Engineer: The target is coproporphyrinogen III oxidase from Enterococcus. Its site mixes aromatic and aliphatic side chains with exposed loop backbone, so a binder must cover greasy patches while satisfying polar groups. We start from a 90-residue minibinder.

Target: MPKHDFTIVPHSEKLTYKDVELKDAVSVDDALILYLLDSLQWVESSWNDIFKKNIGINYYGVTFFVGEEITHLKSILESWVSLFKNAPNEFTMQKAIYPEEPFFKENILKELLSVIKLCDTALLENNVLVHYGI

Starting binder: GLKFADILARAKNAKDRAILEFMVRRLVKESKDAGVSPEEFVEQNYEIRPEKAEERFKYILKLAGKGGLVTNTDSIKKEIVELMKAAAAQ

Folding the sequences together gives this model.
Amino acid sequence: MPKHDFTIVPHSEKLTYKDVELKDAVSVDDALILYLLDSLQWVESSWNDIFKKNIGINYYGVTFFVGEEITHLKSILESWVSLFKNAPNEFTMQKAIYPEEPFFKENILKELLSVIKLCDTALLENNVLVHYGI
Amino acid sequence: GLKFADILARAKNAKDRAILEFMVRRLVKESKDAGVSPEEFVEQNYEIRPEKAEERFKYILKLAGKGGLVTNTDSIKKEIVELMKAAAAQ
């Protein structure tokens, strides 16, 4: 199962993918990212370079979220946490790209809450949330 | 080169076939959205994220029944470009 990585880097107007180190990153399964993908396309971001504005995640590259973009991403992830709290402990989802791959509620919530914690830290420190795709 | 349907048929099972199709079609979509050729897109992937790009491209080739047969980076790039072109034609 490919994994996406999330981390925080210092803010810079010249920030590019070359400045990203994956030290202490939070990993999220690709199956979960793909399930959320349509909602992630609502969030403004930057792809590969902080000045190259785009929308959503750079699935095969690097994504930067800053300021209100981090707040918006956090809000979407919190909504998914609330939804998944209602799920069974183990389930499958129809039309998943990974067919018959089981979702474990505890793992989903752990991954989402870990990214939400990174969002909070990045906002508090006025830094950049980084998504490192597959 | 093979038609994309013939490439997909080489996948071990229906699960691997579905993942393979999604991943290759997503490569095609993102290259088109970026306005670059398959060759340029693959080179950009290696420039931006060399270890992740190689790991993921090897995973795609494994799904396509080519696991362990293509290990050289230049050959991996060529095979992925051929997959993208086959998918774009269908």

Analyst: All structures and outcomes here are computed from modelled interfaces, not measured. Each variant makes its swaps in the binder and is compared with the current lead, initially the starting sequence.

Engineer: Does the A18D, L27V, E30L, R49A variant hold on to the target more tightly?

Analyst: Seemingly not; its predicted grip loosens greatly, with no reliable pose. In the lead, R49 hydrogen-bonds to the backbone of target G133, which alanine's side chain cannot do. The other three lie by target I97 or Y60, and any could share the blame.

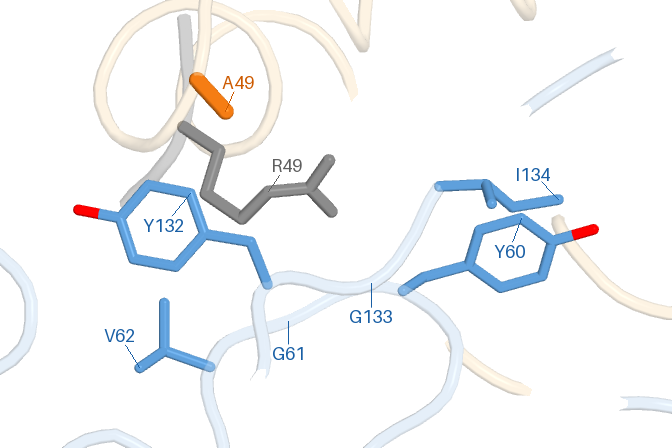
R49A near target Y132, G133 and I134, with the old side chain gray, the new one orange and target residues blue. Only one of the repeated predictions is pictured each time, with dashes for its possible hydrogen bonds; the text follows the consensus of the predictions, so the two can differ.

Engineer: Tighter or looser binding after I48L?

Analyst: Neither, really, in the prediction. This helix 3 position keeps target Y17 and trades target N48 for G61 and V62. The two hydrophobic isomers seem interchangeable, and I48 stays.

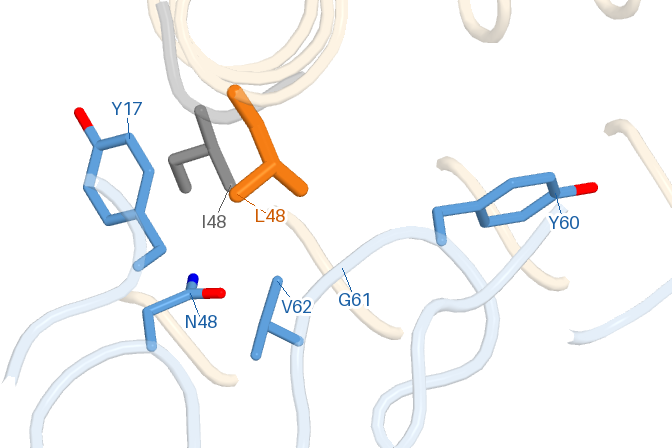
I48L with target Y17, N48, G61 and V62.

Engineer: How would you describe the impact of F22Y, E47Y, R49F and K52E on binding?

Analyst: Strongly negative, most likely; no dependable complex is predicted. Binder F22 gains a hydroxyl in a greasy patch, while E47, R49 and K52 all lose their hydrogen-bonding side chains' original chemistry. Glutamate at 52 might also repel target D5, the lysine's salt-bridge partner.

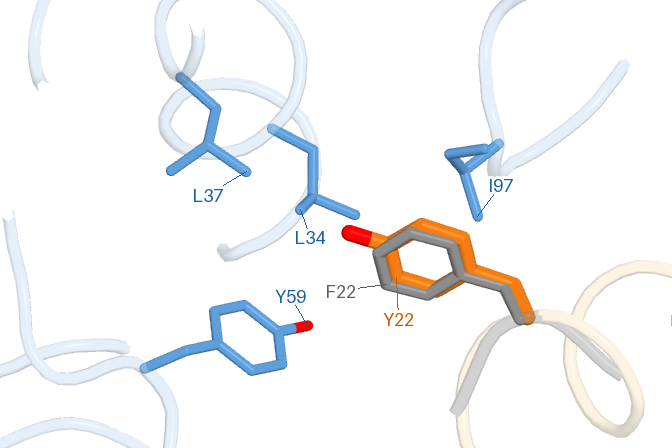
F22Y overlaid on the lead's pose, with target L34, L37, Y59 and I97.

Engineer: Does the M23L, E30R, E47K, K52R variant grip more tightly?

Analyst: Seemingly not; predicted binding is far weaker and the placement uncertain. Binder M23 and E30 adjoin target Y60, E47 bonds to target Y17, and K52 to target D5. Two charge reversals may be too disruptive, though neither is isolated here.

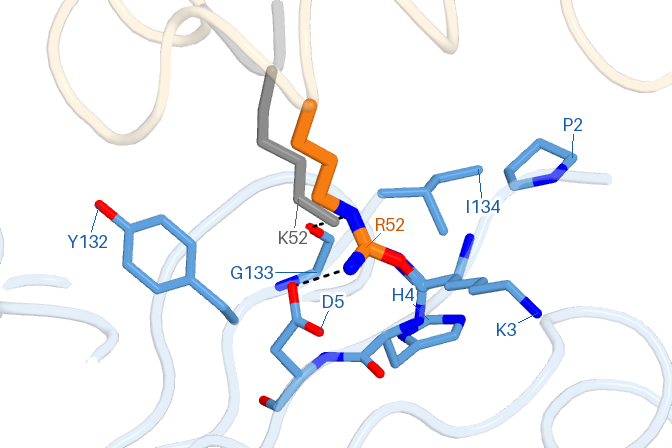
K52R with target K3, D5, G133 and I134.

Engineer: Tighter or looser after K15L?

Analyst: Looser, by prediction. Both side chains rest against target P99 from helix 2, so the contacts don't explain the loss.

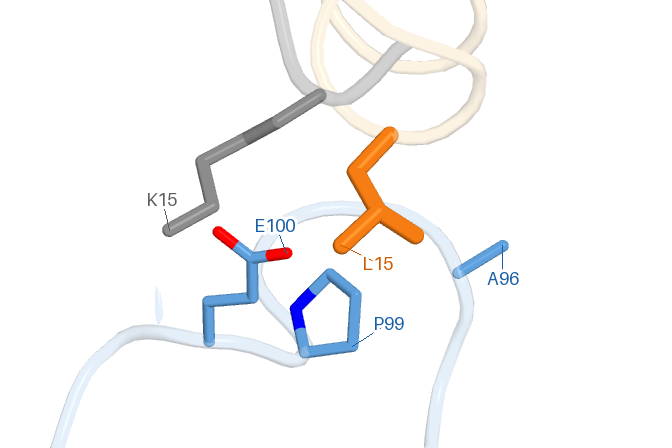
K15L with target A96, P99 and E100.

Engineer: What is the impact of A18T, L27F, K52L and R56L?

Analyst: Very negative, most likely, with no credible pose modelled. On helix 4, binder K52 and R56 hydrogen-bond to the target's terminal backbone, which leucine side chains cannot. Helix 2 also gains bulk beside target I97 and Y60, so the cause is unresolved.

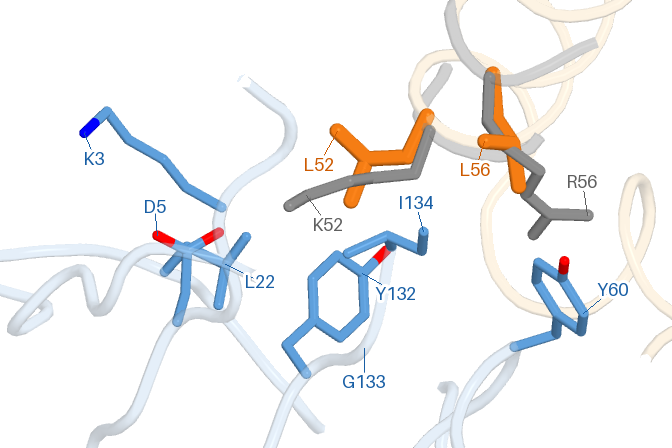
K52L and R56L overlaid on the lead's pose, with target K3, D5, Y60 and I134.

Engineer: Does E30R alone give a firmer hold?

Analyst: Seemingly not; the predicted grip loosens. The glutamate only grazes target N58, Y59 and Y60. Arginine leans on that Y60, but binder F22 loses target Y59, suggesting that the longer, positive side chain disturbs nearby packing.

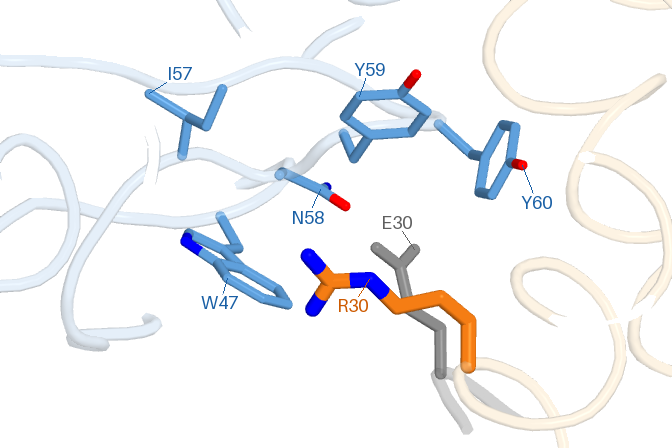
E30R with target N58, Y59 and Y60.

Engineer: Tighter or looser after I19F and L27I?

Analyst: Much looser in the prediction, with no settled pose. Binder I19 touches target Y98, and L27 touches target Y60. A larger ring and a branch nearer the backbone may crowd this face of helix 2.

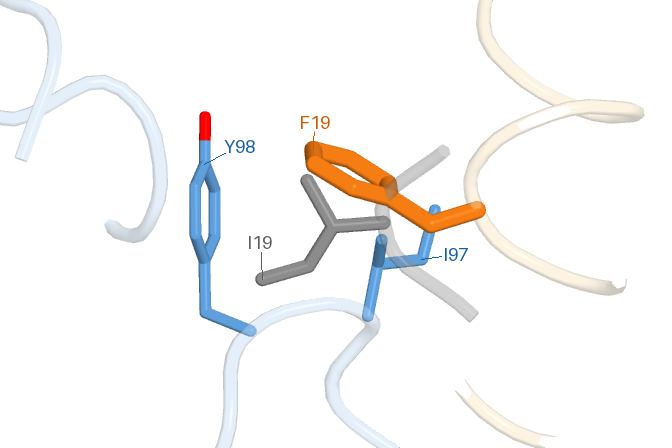
I19F with target I97 and Y98.

Engineer: How would you describe the impact of K52N?

Analyst: Positive, most likely, and this predicted gain makes it the current lead. Lysine had a salt bridge to target D5 and backbone bonds to target K3 and G133; asparagine just brushes G133. Those lost contacts don't explain the gain, but binder E30 now bonds to the backbone of target Y59 and Y60, so the interface may have resettled.

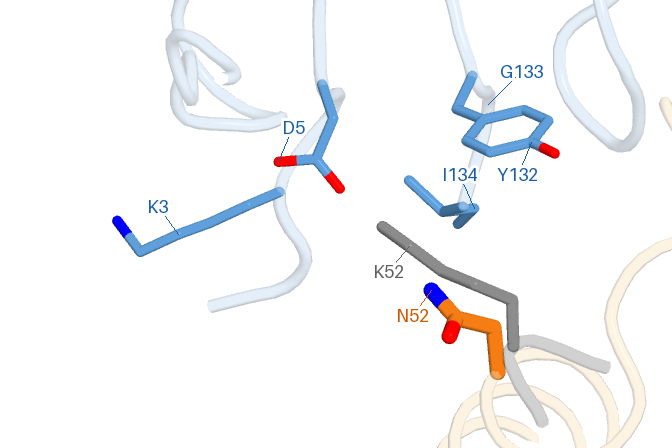
K52N with target K3, D5 and G133.

Engineer: Does the E30R, F41Y, I48R, R56I variant hold more tightly?

Analyst: Seemingly not; predicted binding drops sharply, and no pose is trustworthy. Binder F41 and R56 border target Y60, and I48 meets target Y17. E30R is a suspect, having hurt alone: arginine cannot accept backbone hydrogen bonds as glutamate does.

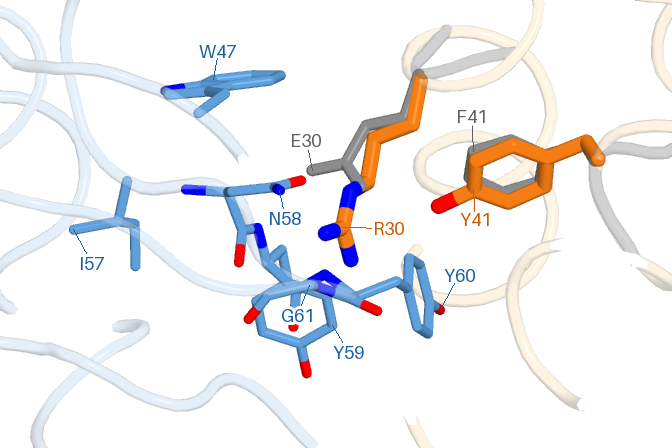
E30R and F41Y overlaid on the lead's pose, with target W47, Y59 and Y60.

Engineer: Tighter or looser after I19A and L27A?

Analyst: Tighter, as predicted, and both enter the current lead. Binder A19 gives up target Y98 and only skims I97, while A27 still meets target Y60. Binder E30 gains target N58, and D33 gains target W47. Smaller side chains may let helix 2 sit closer, though the two share the credit.

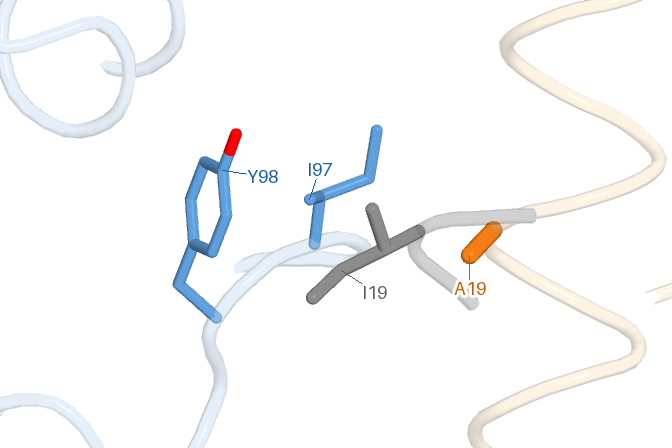
I19A with target I97 and Y98.

Engineer: What is the impact of F22M, R26I, A34Q and R49V?

Analyst: Negative, most likely. In the model, binder M22 keeps target L34 but loses L37, Y59 and I97. Binder I26 loses a backbone bond to target I57, and V49 loses both that to target G133 and a salt bridge to D5. Binder Q34's new bond to target N48 apparently cannot compensate.

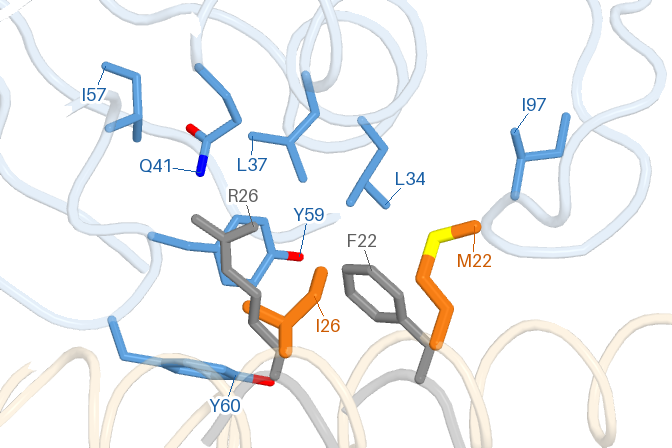
R26I and F22M with target L34, L37, I57, Y59 and I97.

Engineer: Does the E30R, R56V variant hold more tightly?

Analyst: Seemingly not; the predicted grip is far looser, with no convincing pose. The swaps remove binder E30's bonds to the backbone of target Y59 and Y60, and binder R56's to target I134. Only E30R has been seen to hurt alone.

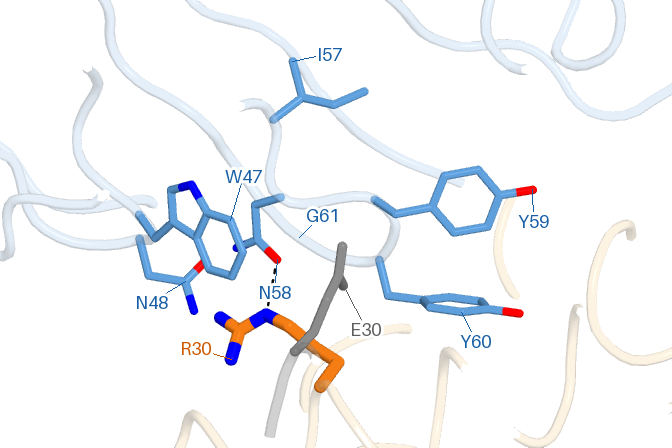
E30R with target W47, N58, Y59 and Y60.

Engineer: Tighter or looser after A18G, K29Y, E47N and R56A?

Analyst: Far looser, by prediction, and the docking is uncertain. Binder A18 and K29 hardly reach the target, whereas E47 bonds to target Y17 and R56 to target I134. Those bonds may matter, or glycine may weaken helix 2.

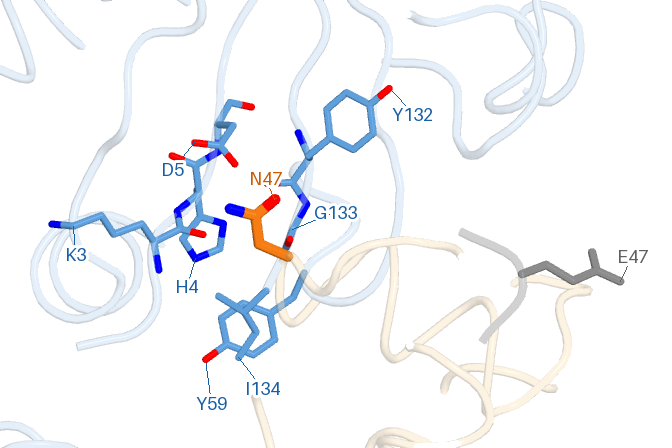
E47N overlaid on the lead's pose, with target D5, Y132 and G133.

Engineer: How would you describe the impact of F22W?

Analyst: Negligible, most likely. The modelled tryptophan keeps target L34, L37, Y59 and I97 and adds A96. The patch seems to accept a larger aromatic without rewarding it, so F22 stays.

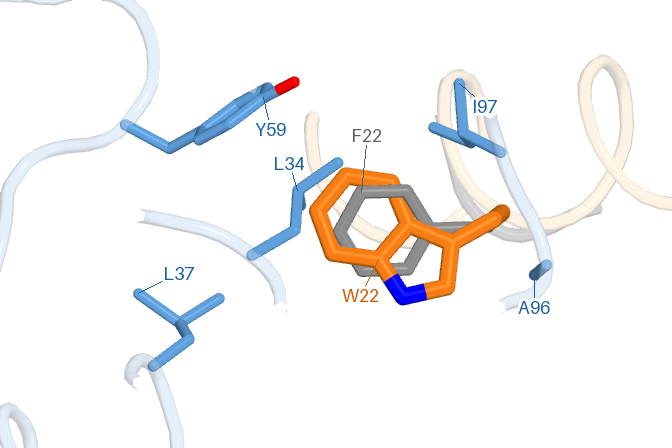
F22W with target L34, L37, Y59, A96 and I97.

Engineer: Does the Q90E variant hold more tightly?

Analyst: Seemingly not; its predicted grip stays similar. Neither residue at the binder's C-terminus makes lasting contact with the target, and the swap is dropped.

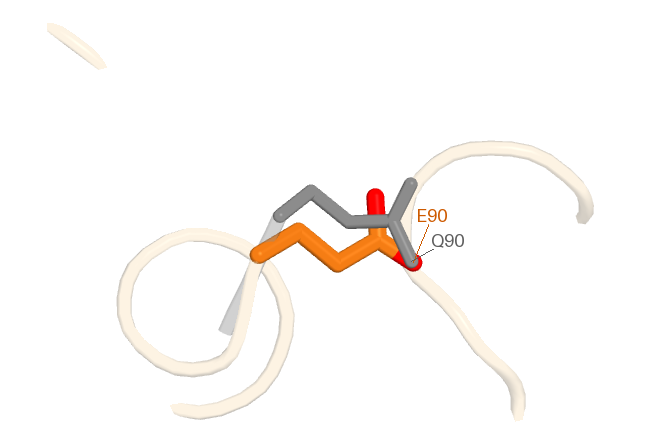
Q90E, with no target residue near enough to draw.

Engineer: Tighter or looser after K15R, I48R, A53S and R56V?

Analyst: Tighter, in the prediction, and all four join the current lead. Binder R15 keeps target P99. Binder R48 leaves target Y17 to bond with the backbone of Y60 and lie against Y132. Binder S53 grazes target I134, while V56 trades a hydrogen bond for nonpolar contact with target P2, still touching I134. Binder R49 and N52 gain backbone bonds, though E47 loses its bond to target Y17. No single swap earns the credit, but I48R and R56V previously appeared only alongside E30R, which may have masked their value.

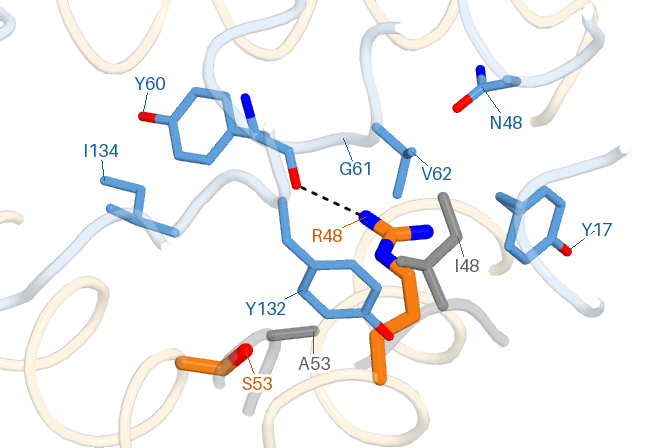
I48R and A53S with target Y17, Y60, Y132 and I134.

Engineer: What is the impact of R26L, E30D, N45Q and Y59I?

Analyst: Strongly negative, most likely. In the model, binder L26 loses the backbone bond to target I57, and I59 loses that to target I97. The shorter binder D30 keeps target Y60 but no longer reaches W47, N58 or Y59. Binder Q45 gains a bond to target Y60, and M23 adds packing, apparently too little to offset these losses.

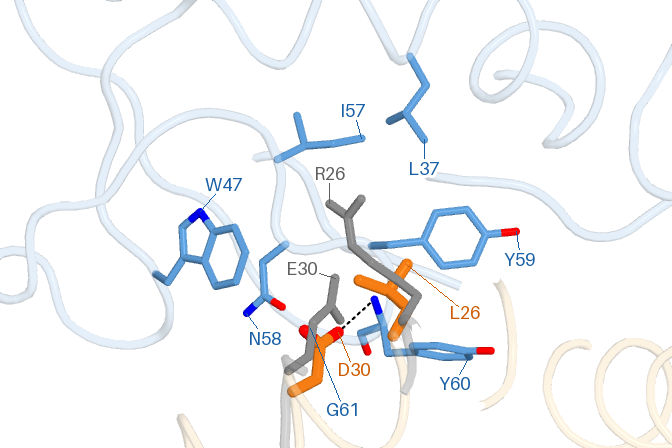
E30D and R26L with target W47, I57, N58, Y59 and Y60.

Engineer: Which design comes out best?

Analyst: The one carrying K15R, I19A, L27A, I48R, K52N, A53S and R56V. It is predicted to bind far better than the start, with a confidently modelled interface.

Final binder: GLKFADILARAKNARDRAALEFMVRRAVKESKDAGVSPEEFVEQNYERRPENSEEVFKYILKLAGKGGLVTNTDSIKKEIVELMKAAAAQ

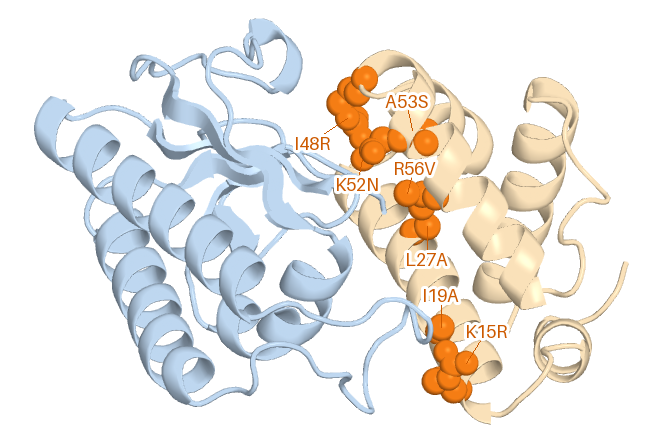
The whole final complex, with the target pale blue, the binder pale orange and changed side chains as orange spheres.

Engineer: What does this target want from a binder?

Analyst: The predictions favor an aromatic at binder position 22, phenylalanine or tryptophan, over target L34, L37, Y59 and I97, with small residues at binder 19 and 27. The target loop from I57 to Y60 suits long polar side chains that reach its backbone: binder R26, E30 and R48. At the target's termini, the favored set is binder R49 pairing with target D5, a compact, neutral N52 and a nonpolar V56. Binder Y59 adds a backbone bond to target I97.

The predictions argue against arginine at binder 30 and leucine at 15, each unfavorable alone. Less certainly, since these came in combinations, avoid crowding binder 19 and 27 or putting nonpolar side chains at 26 and 49.